How do you grip a protein surface where oily and charged side chains sit side by side? This mostly helical site mixes tryptophans and leucines with asparagines, lysines and acidic residues, so a binder must cover the nonpolar parts without stranding polar groups away from water. The target is chloroplastic 30S ribosomal protein 3 from Noelaerhabdaceae, possibly just one domain of it, and the binder is a nanobody. All structures here are computed, and every effect on binding is judged from those models rather than measured.

Target: MNQRFGFRLVWGENSIGIAIDEIFLTTPSLITNYYYWPQTDAWEQIRLDLETKIWIPKDEQRKILNTITEILNSWKKNTNPKELYLNENLSYEIEFVGLF

Starting nanobody: QVQLVESGGGLVRTGGSLRLSCAASGSRVYMWNVKWYRQAPGLQREWIATILFQDNLSYASSVEGRFTGSRENEETVYLYLNNLEPEDTAVYYCEVFDLGDLEFYWGQGTQVTVSS

The two are predicted to dock like this:
Amino acid sequence: MNQRFGFRLVWGENSIGIAIDEIFLTTPSLITNYYYWPQTDAWEQIRLDLETKIWIPKDEQRKILNTITEILNSWKKNTNPKELYLNENLSYEIEFVGLF
Amino acid sequence: QVQLVESGGGLVRTGGSLRLSCAASGSRVYMWNVKWYRQAPGLQREWIATILFQDNLSYASSVEGRFTGSRENEETVYLYLNNLEPEDTAVYYCEVFDLGDLEFYWGQGTQVTVSS
Repeated sequence: MNQRFGFRLVWGENSIGIAIDEIFLTTPSLITNYYYWPQTDAWEQIRLDLETKIWIPKDEQRKILNTITEILNSWKKNTNPKELYLNENLSYEIEFVGLF
Repeated sequence: QVQLVESGGGLVRTGGSLRLSCAASGSRVYMWNVKWYRQAPGLQREWIATILFQDNLSYASSVEGRFTGSRENEETVYLYLNNLEPEDTAVYYCEVFDLGDLEFYWGQGTQVTVSS
């Protein structure tokens, strides 16, 4: 089985929360806390949280973080969250936990 | 608070090369989502390159193979322009999406002029 990752999103009008799952077989399991933009220094916090996951190759951590950048861009543009499923640049599973 | 400054433009002959830079100043800003655009007189602004976290680079087809982006440090990125053609004449701008405050910032631009 390949190592796989996904994102849990709290898509609010004034903030966005992100947490990362590792998916084993078909079962997702959170490997980070939720971090919320822009009220906190969330980029640095989630980067450091992900960095503690030493079993995740550095190249994969980079891809995860750059996917977060694409998600944040979409949120800032007020893109319909469903359009994230159509973005072929996002190879990870995305789960919307809440829309506020 | 964030001030971006593009520099490195100038007049160069066809086939020449230039190195543009985009530097942040005035506050703590990390250049993790930087895009280069250019605008020729009378034309719409054109995206040409993106520089993401840890050397994730992409280019418009019009410049791929000739232009190369790179990062010097957390506050400065470069765009190397090689094999320049008169059609590359434009004002070049960098845009930063600051992943802390989720705001977009632009510089004033730097002029590139390519003579025949």

Numbering runs sequentially along each chain, not by an antibody scheme. Mutations are always in the nanobody, and each variant is built on and compared with the running best, initially the starting design.

At the outset, the nanobody's CDR1 loop meets target W43 and T69, CDR2 lies around target R62, L65 and N66, and CDR3 stretches from target W37 to K76.

## Variant 1: An isomer and a charge

What does L99->I/F104->R do in CDR3?

Prediction: Affinity falls. I99 keeps leucine's contacts with target W43 and T69 but loses the backbone hydrogen bond to W37. Where F104 only grazed the target, R104 hydrogen-bonds to N73 and brings its positive charge close to K77. Binder L102 also loses its backbone bond to target K76. Repulsion and lost bonds may both contribute.

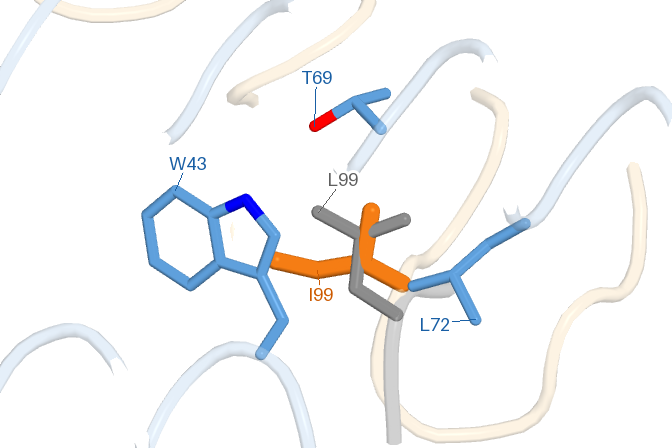
L99->I beside target W43, T69 and L72, with the old side chain gray, the new one orange and target residues blue. Each close-up shows one of several predicted models, with close polar atoms joined by dashes; the discussion ignores those that don't recur across predictions.

## Variant 2: Moving an aromatic

How does W32->V/Q54->F, spanning CDR1 and CDR2, fare?

Prediction: It underperforms in silico. F54 keeps glutamine's contact with target R62 and adds L65, while V32 still touches target W43. Valine offers far less surface than tryptophan, which could outweigh any gain at 54, but the pairing hides their separate effects.

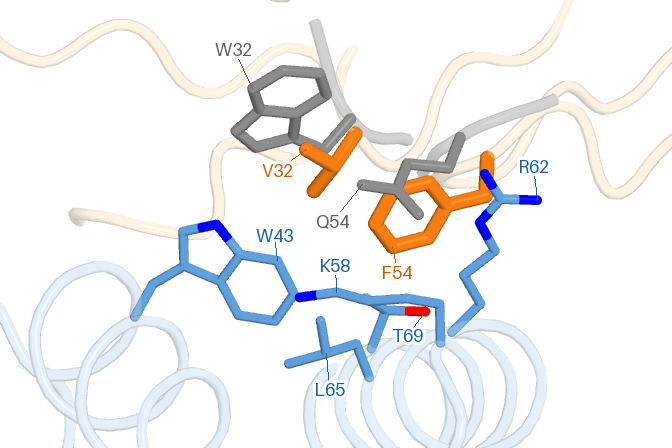
W32->V/Q54->F with target W43, K58, R62, L65 and T69.

## Variant 3: Valine and aspartate

Does CDR2 benefit from F53->V/N56->D?

Prediction: The pair is expected to hurt. Binder F53 lay against target W43, R47 and L65. V53 holds W43 and the backbone bond to N66, and now rests against N66, but misses R47 and L65. D56 turns a glancing contact with N66 into a hydrogen bond, apparently too little to repay the lost coverage.

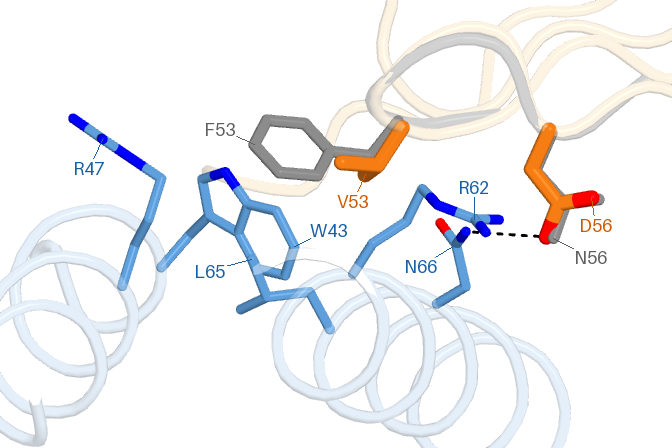
F53->V/N56->D with target W43, R47, R62, L65 and N66.

## Variant 4: Phenylalanine and tyrosine

What happens with W32->F in CDR1 and L99->Y in CDR3?

Prediction: Affinity falls sharply. The model finds no reliable binding arrangement, so there are no new contacts to read. Both original residues leaned on target W43. A smaller ring at 32 and a bulkier one at 99 may disturb that shared fit.

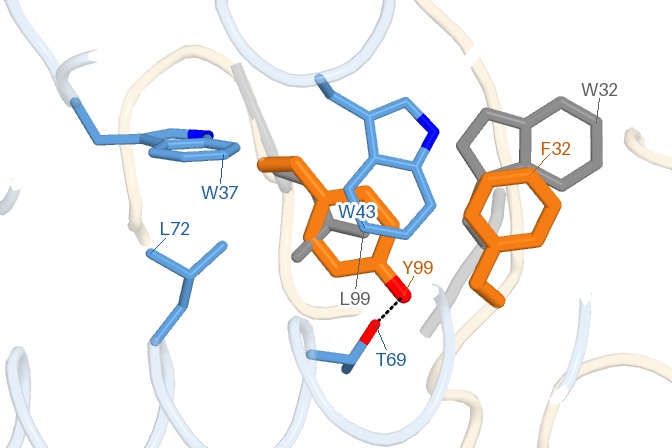
W32->F/L99->Y with target W37, W43, T69 and L72.

## Variant 5: Relocating tryptophan

How do W32->M in CDR1 and E103->W in CDR3 work together?

Prediction: They come out far behind, with the nanobody's placement uncertain. The mutations remove the ring that met target W43 and the carboxylate that formed a salt bridge with target K76. Either loss could matter.

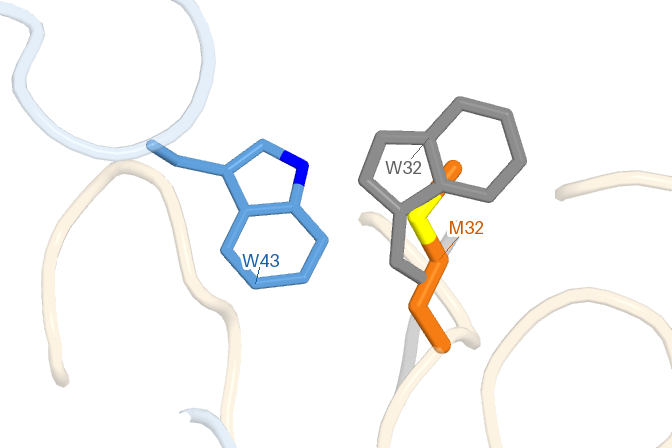
W32->M beside target W43.

## Variant 6: Trading rings and branches

What about F53->I/L99->F, in CDR2 and CDR3?

Prediction: This variant underperforms badly, and no trustworthy complex emerges. Isoleucine has less reach than the ring that spanned target W43, R47 and L65. Position 99, by target W43 and T69, again receives an aromatic, which hints at limited room without isolating the cause.

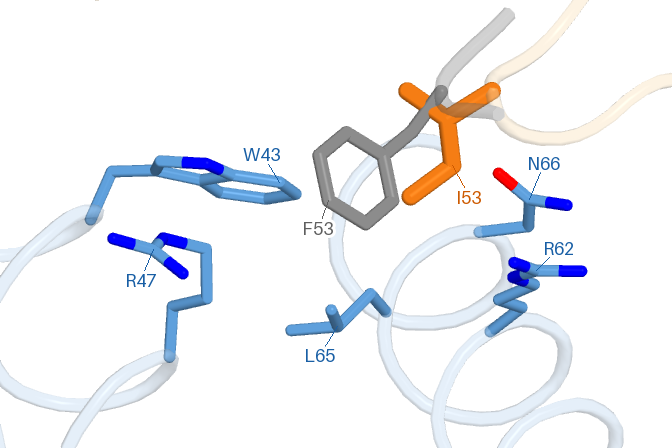
F53->I with target W43, R47, R62, L65 and N66.

## Variant 7: Aspartate and histidine

Is N33->D/F104->H, in CDR1 and CDR3, an improvement?

Prediction: It is expected to hurt greatly, and the binding geometry is unresolved. Binder N33 rested on target T69, where a charge might be costly to bury. H104 makes a marginal contact near target N73 and K76 more polar. The old contacts alone cannot explain so large a drop.

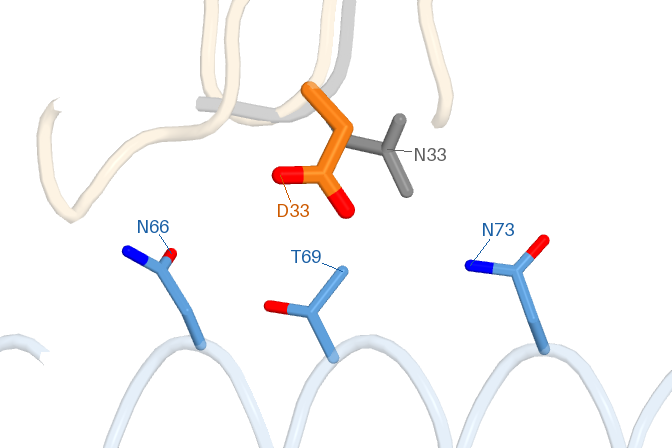
N33->D, overlaid on the earlier design's pose, with target N66, T69 and N73.

## Variant 8: A hydroxyl and a proline

How does CDR3 respond to F97->Y/D101->P?

Prediction: Affinity drops steeply, with no dependable placement. Binder F97 nestled against target L72, N73 and K76, where an added hydroxyl may not fit. D101 only brushed target P38, but proline restricts the backbone and could reshape the loop.

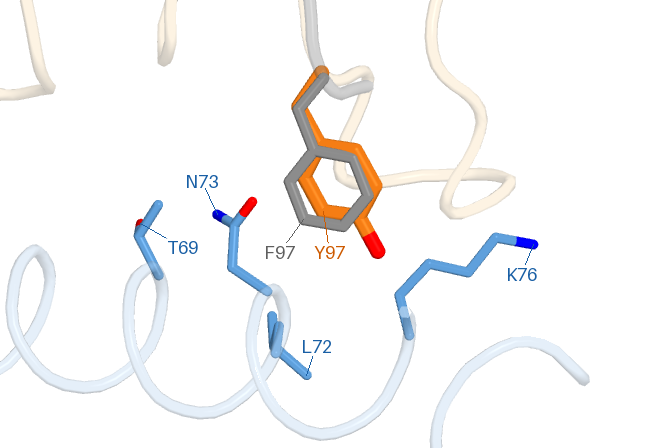
F97->Y, overlaid on the earlier design's pose, with target T69, L72, N73 and K76.

## Variant 9: Arginine and histidine

What follows from Q54->R in CDR2 and F97->H in CDR3?

Prediction: The variant lands far behind, without a convincing complex. Binder Q54 touched target R62, so arginine could bring like charges together. Histidine puts a smaller, polar ring where F97 met target L72. Both are plausible liabilities.

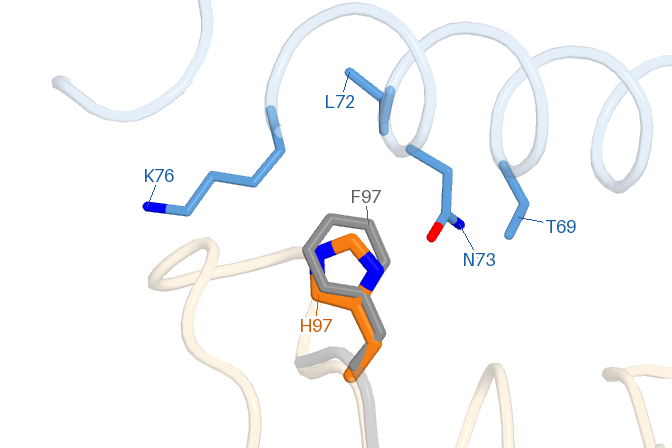
F97->H, overlaid on the earlier design's pose, with target T69, L72, N73 and K76.

## Variant 10: Longer and shorter

What does N33->M in CDR1 do alongside L99->V in CDR3?

Prediction: Affinity rises, and this becomes the running best. Binder N33 reached only target T69, whereas flexible M33 extends along the helix to E70 and N73. V99 keeps target W43 and T69, and the backbone bond to W37 passes from position 99 to binder G100. Binder F104 settles against target K76 and K77, although F53 loses target R47. Broader helix coverage and a resettled CDR3 may both help.

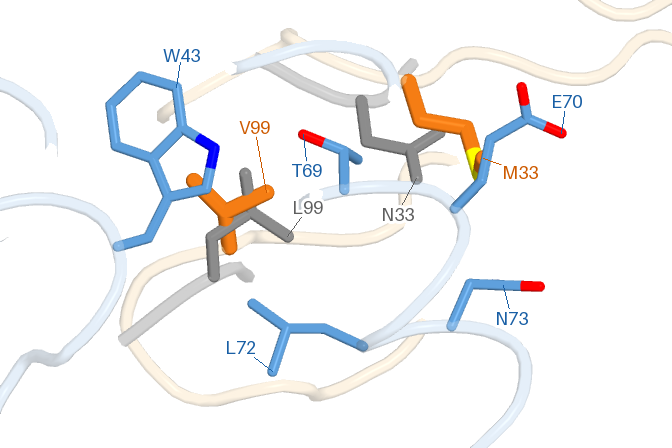
N33->M/L99->V with target W43, T69, E70, L72 and N73.

## Variant 11: Added nonpolar bulk

With M33 and V99 in place, how does Q54->F/G100->L perform in CDR2 and CDR3?

Prediction: It outperforms in silico and takes over as the running best. Binder Q54 had been hydrogen-bonding to target R62. F54 instead spreads across W43, R62, L65 and N66, with a backbone bond to N66. L100 gives up glycine's bond to target W37 and only skims W37, D41 and E44, while binder M33 slips off target E70.

The contacts point to F54, though it is not tested alone. The same mutation accompanied a decline in variant 2, so its partner and background seem to matter.

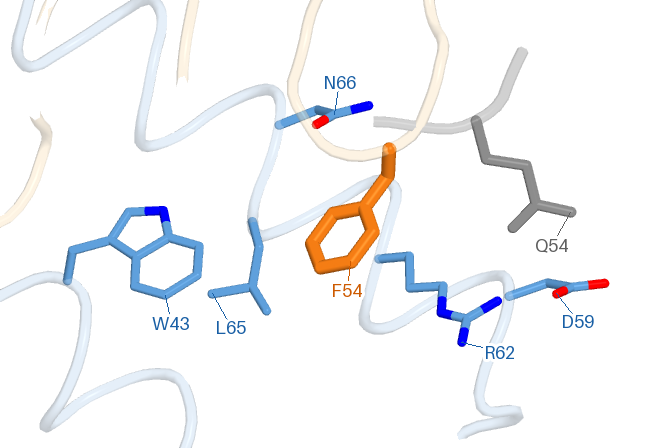
Q54->F with target W43, D59, R62, L65 and N66.

## Variant 12: Arginine and methionine

What is the effect of M31->R in CDR1 with L102->M in CDR3?

Prediction: The pair comes out behind. Binder M31 had no consistent partner, while R31 forms a salt bridge with target D41 and leans on W43. Binder W32, however, loses W43, as F53 picks it up. M102 preserves leucine's contacts with target W37, L72 and W75 and its backbone bond to K76, and also rests against that lysine. The new salt bridge may come at the price of displacing W32.

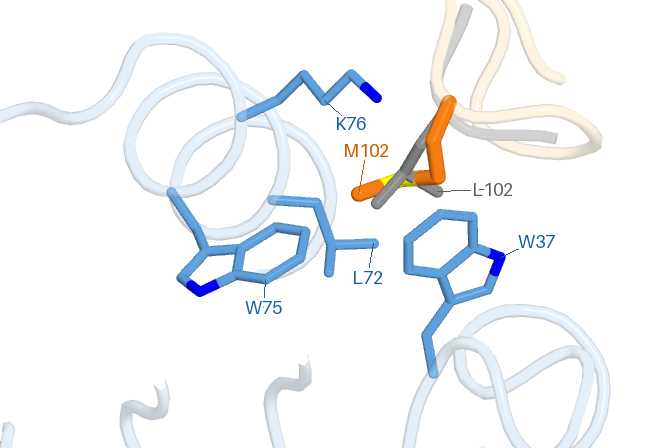
L102->M with target W37, L72, W75 and K76.

## Variant 13: Opposite charges

How does CDR2 take L52->D/S58->K?

Prediction: Affinity falls a long way. Binder L52 covered target N66 and E70. D52 hydrogen-bonds to N66 but no longer touches E70, which may repel it. K58 reaches target N89, where serine had no lasting contact, and binder F54 loses its backbone bond to N66.

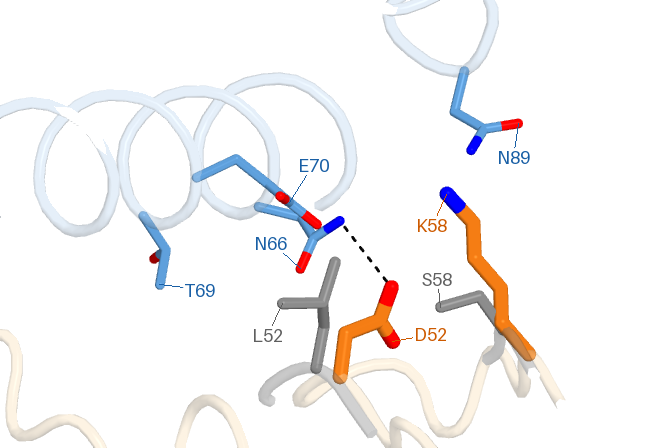
L52->D/S58->K with target N66, T69, E70 and N89.

## Variant 14: A new pairing

What if M31->R in CDR1 is combined with L52->D in CDR2?

Prediction: It underperforms severely, and the model cannot place the nanobody reliably. Position 31 had no stable contact to lose, but position 52 again gives up leucine's cover of target N66 and E70. Both D52 variants fall far behind, making an acid here the likelier culprit.

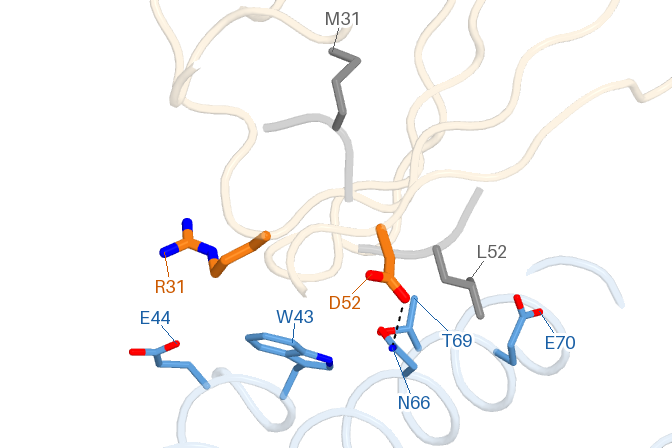
M31->R/L52->D with target W43, E44, N66, T69 and E70.

## Variant 15: Nonpolar swaps

Does L102->M/F104->I suit CDR3?

Prediction: It is expected to hurt. M102 retains target W37, L72, W75 and the backbone bond to K76, and I104 touches K76 and K77 as phenylalanine did. Binder M33 shifts from target T69 to E70, while F97 gains T69. These similar contacts do not explain the decline.

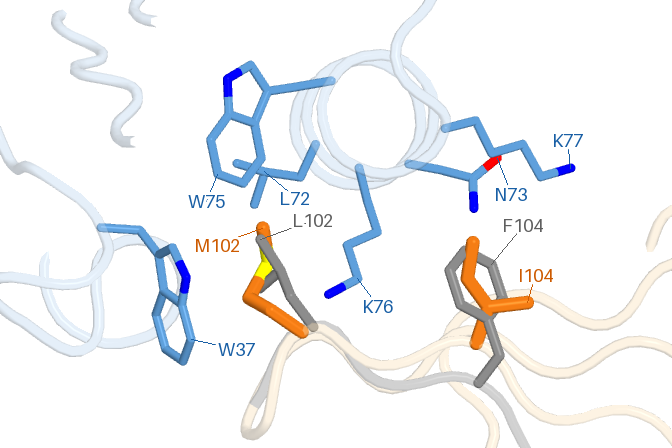
L102->M/F104->I with target W37, L72, N73, W75, K76 and K77.

## Variant 16: Glutamines

What does L52->Q/D55->Q bring to CDR2?

Prediction: Affinity falls. Q52 stays against target N66, hydrogen-bonds to its backbone, and replaces leucine's contact with E70 by another hydrogen bond. Q55 loses aspartate's faint touch on N66. The new bonds may simply replace ones to water, gaining less than burying leucine does.

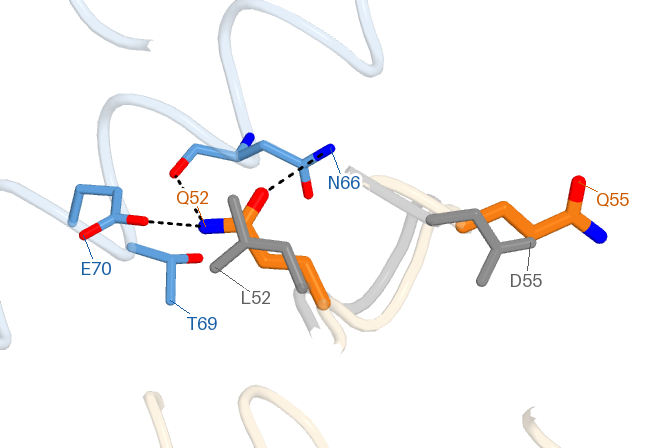
L52->Q/D55->Q with target N66, T69 and E70.

## What this target wants

The overall best is variant 11, carrying N33->M/Q54->F/L99->V/G100->L. It comes out far ahead of the start in the prediction, with a confidently modelled interface.

Final nanobody: QVQLVESGGGLVRTGGSLRLSCAASGSRVYMWMVKWYRQAPGLQREWIATILFFDNLSYASSVEGRFTGSRENEETVYLYLNNLEPEDTAVYYCEVFDVLDLEFYWGQGTQVTVSS

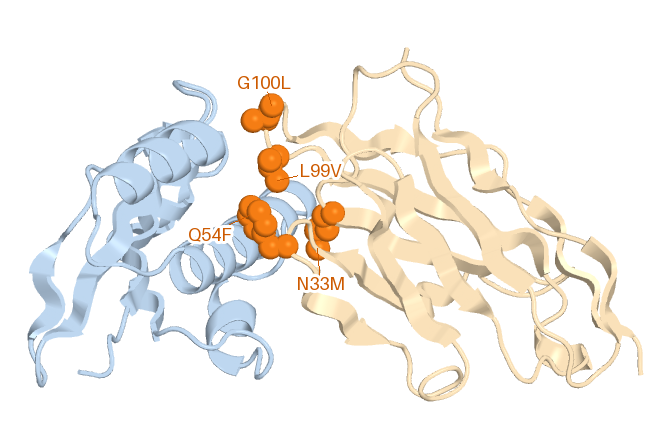
The final complex, with the target pale blue, the nanobody pale orange and side chains that differ from the start as orange spheres.

The predictions favor broad nonpolar contact, secured by a few polar bonds. Around target W43, they favor tryptophan at binder position 32, compact valine at 99 and phenylalanine at 54, which also covers R62, L65 and N66. Along the helix, binder L52 lies over target N66 and E70, M33 over T69 and N73, and F97 over L72, N73 and K76. Binder L102 meets target W37, L72 and W75, and F104 rests on K76 and K77. Backbone bonds from binder 54 to target N66 and from 102 to K76 complete the interface, along with the salt bridge from binder E103 to K76.

The predictions disfavor variants with aromatics at binder 99, smaller residues at 32 or 53, more polar rings at 97, or polar residues at 52, especially aspartate. Added positive charge near target R62 or K77 also looks risky. Because every mutation came in a pair, these preferences are inferences, but a pattern recurs: a new hydrogen bond or salt bridge does not by itself raise predicted affinity.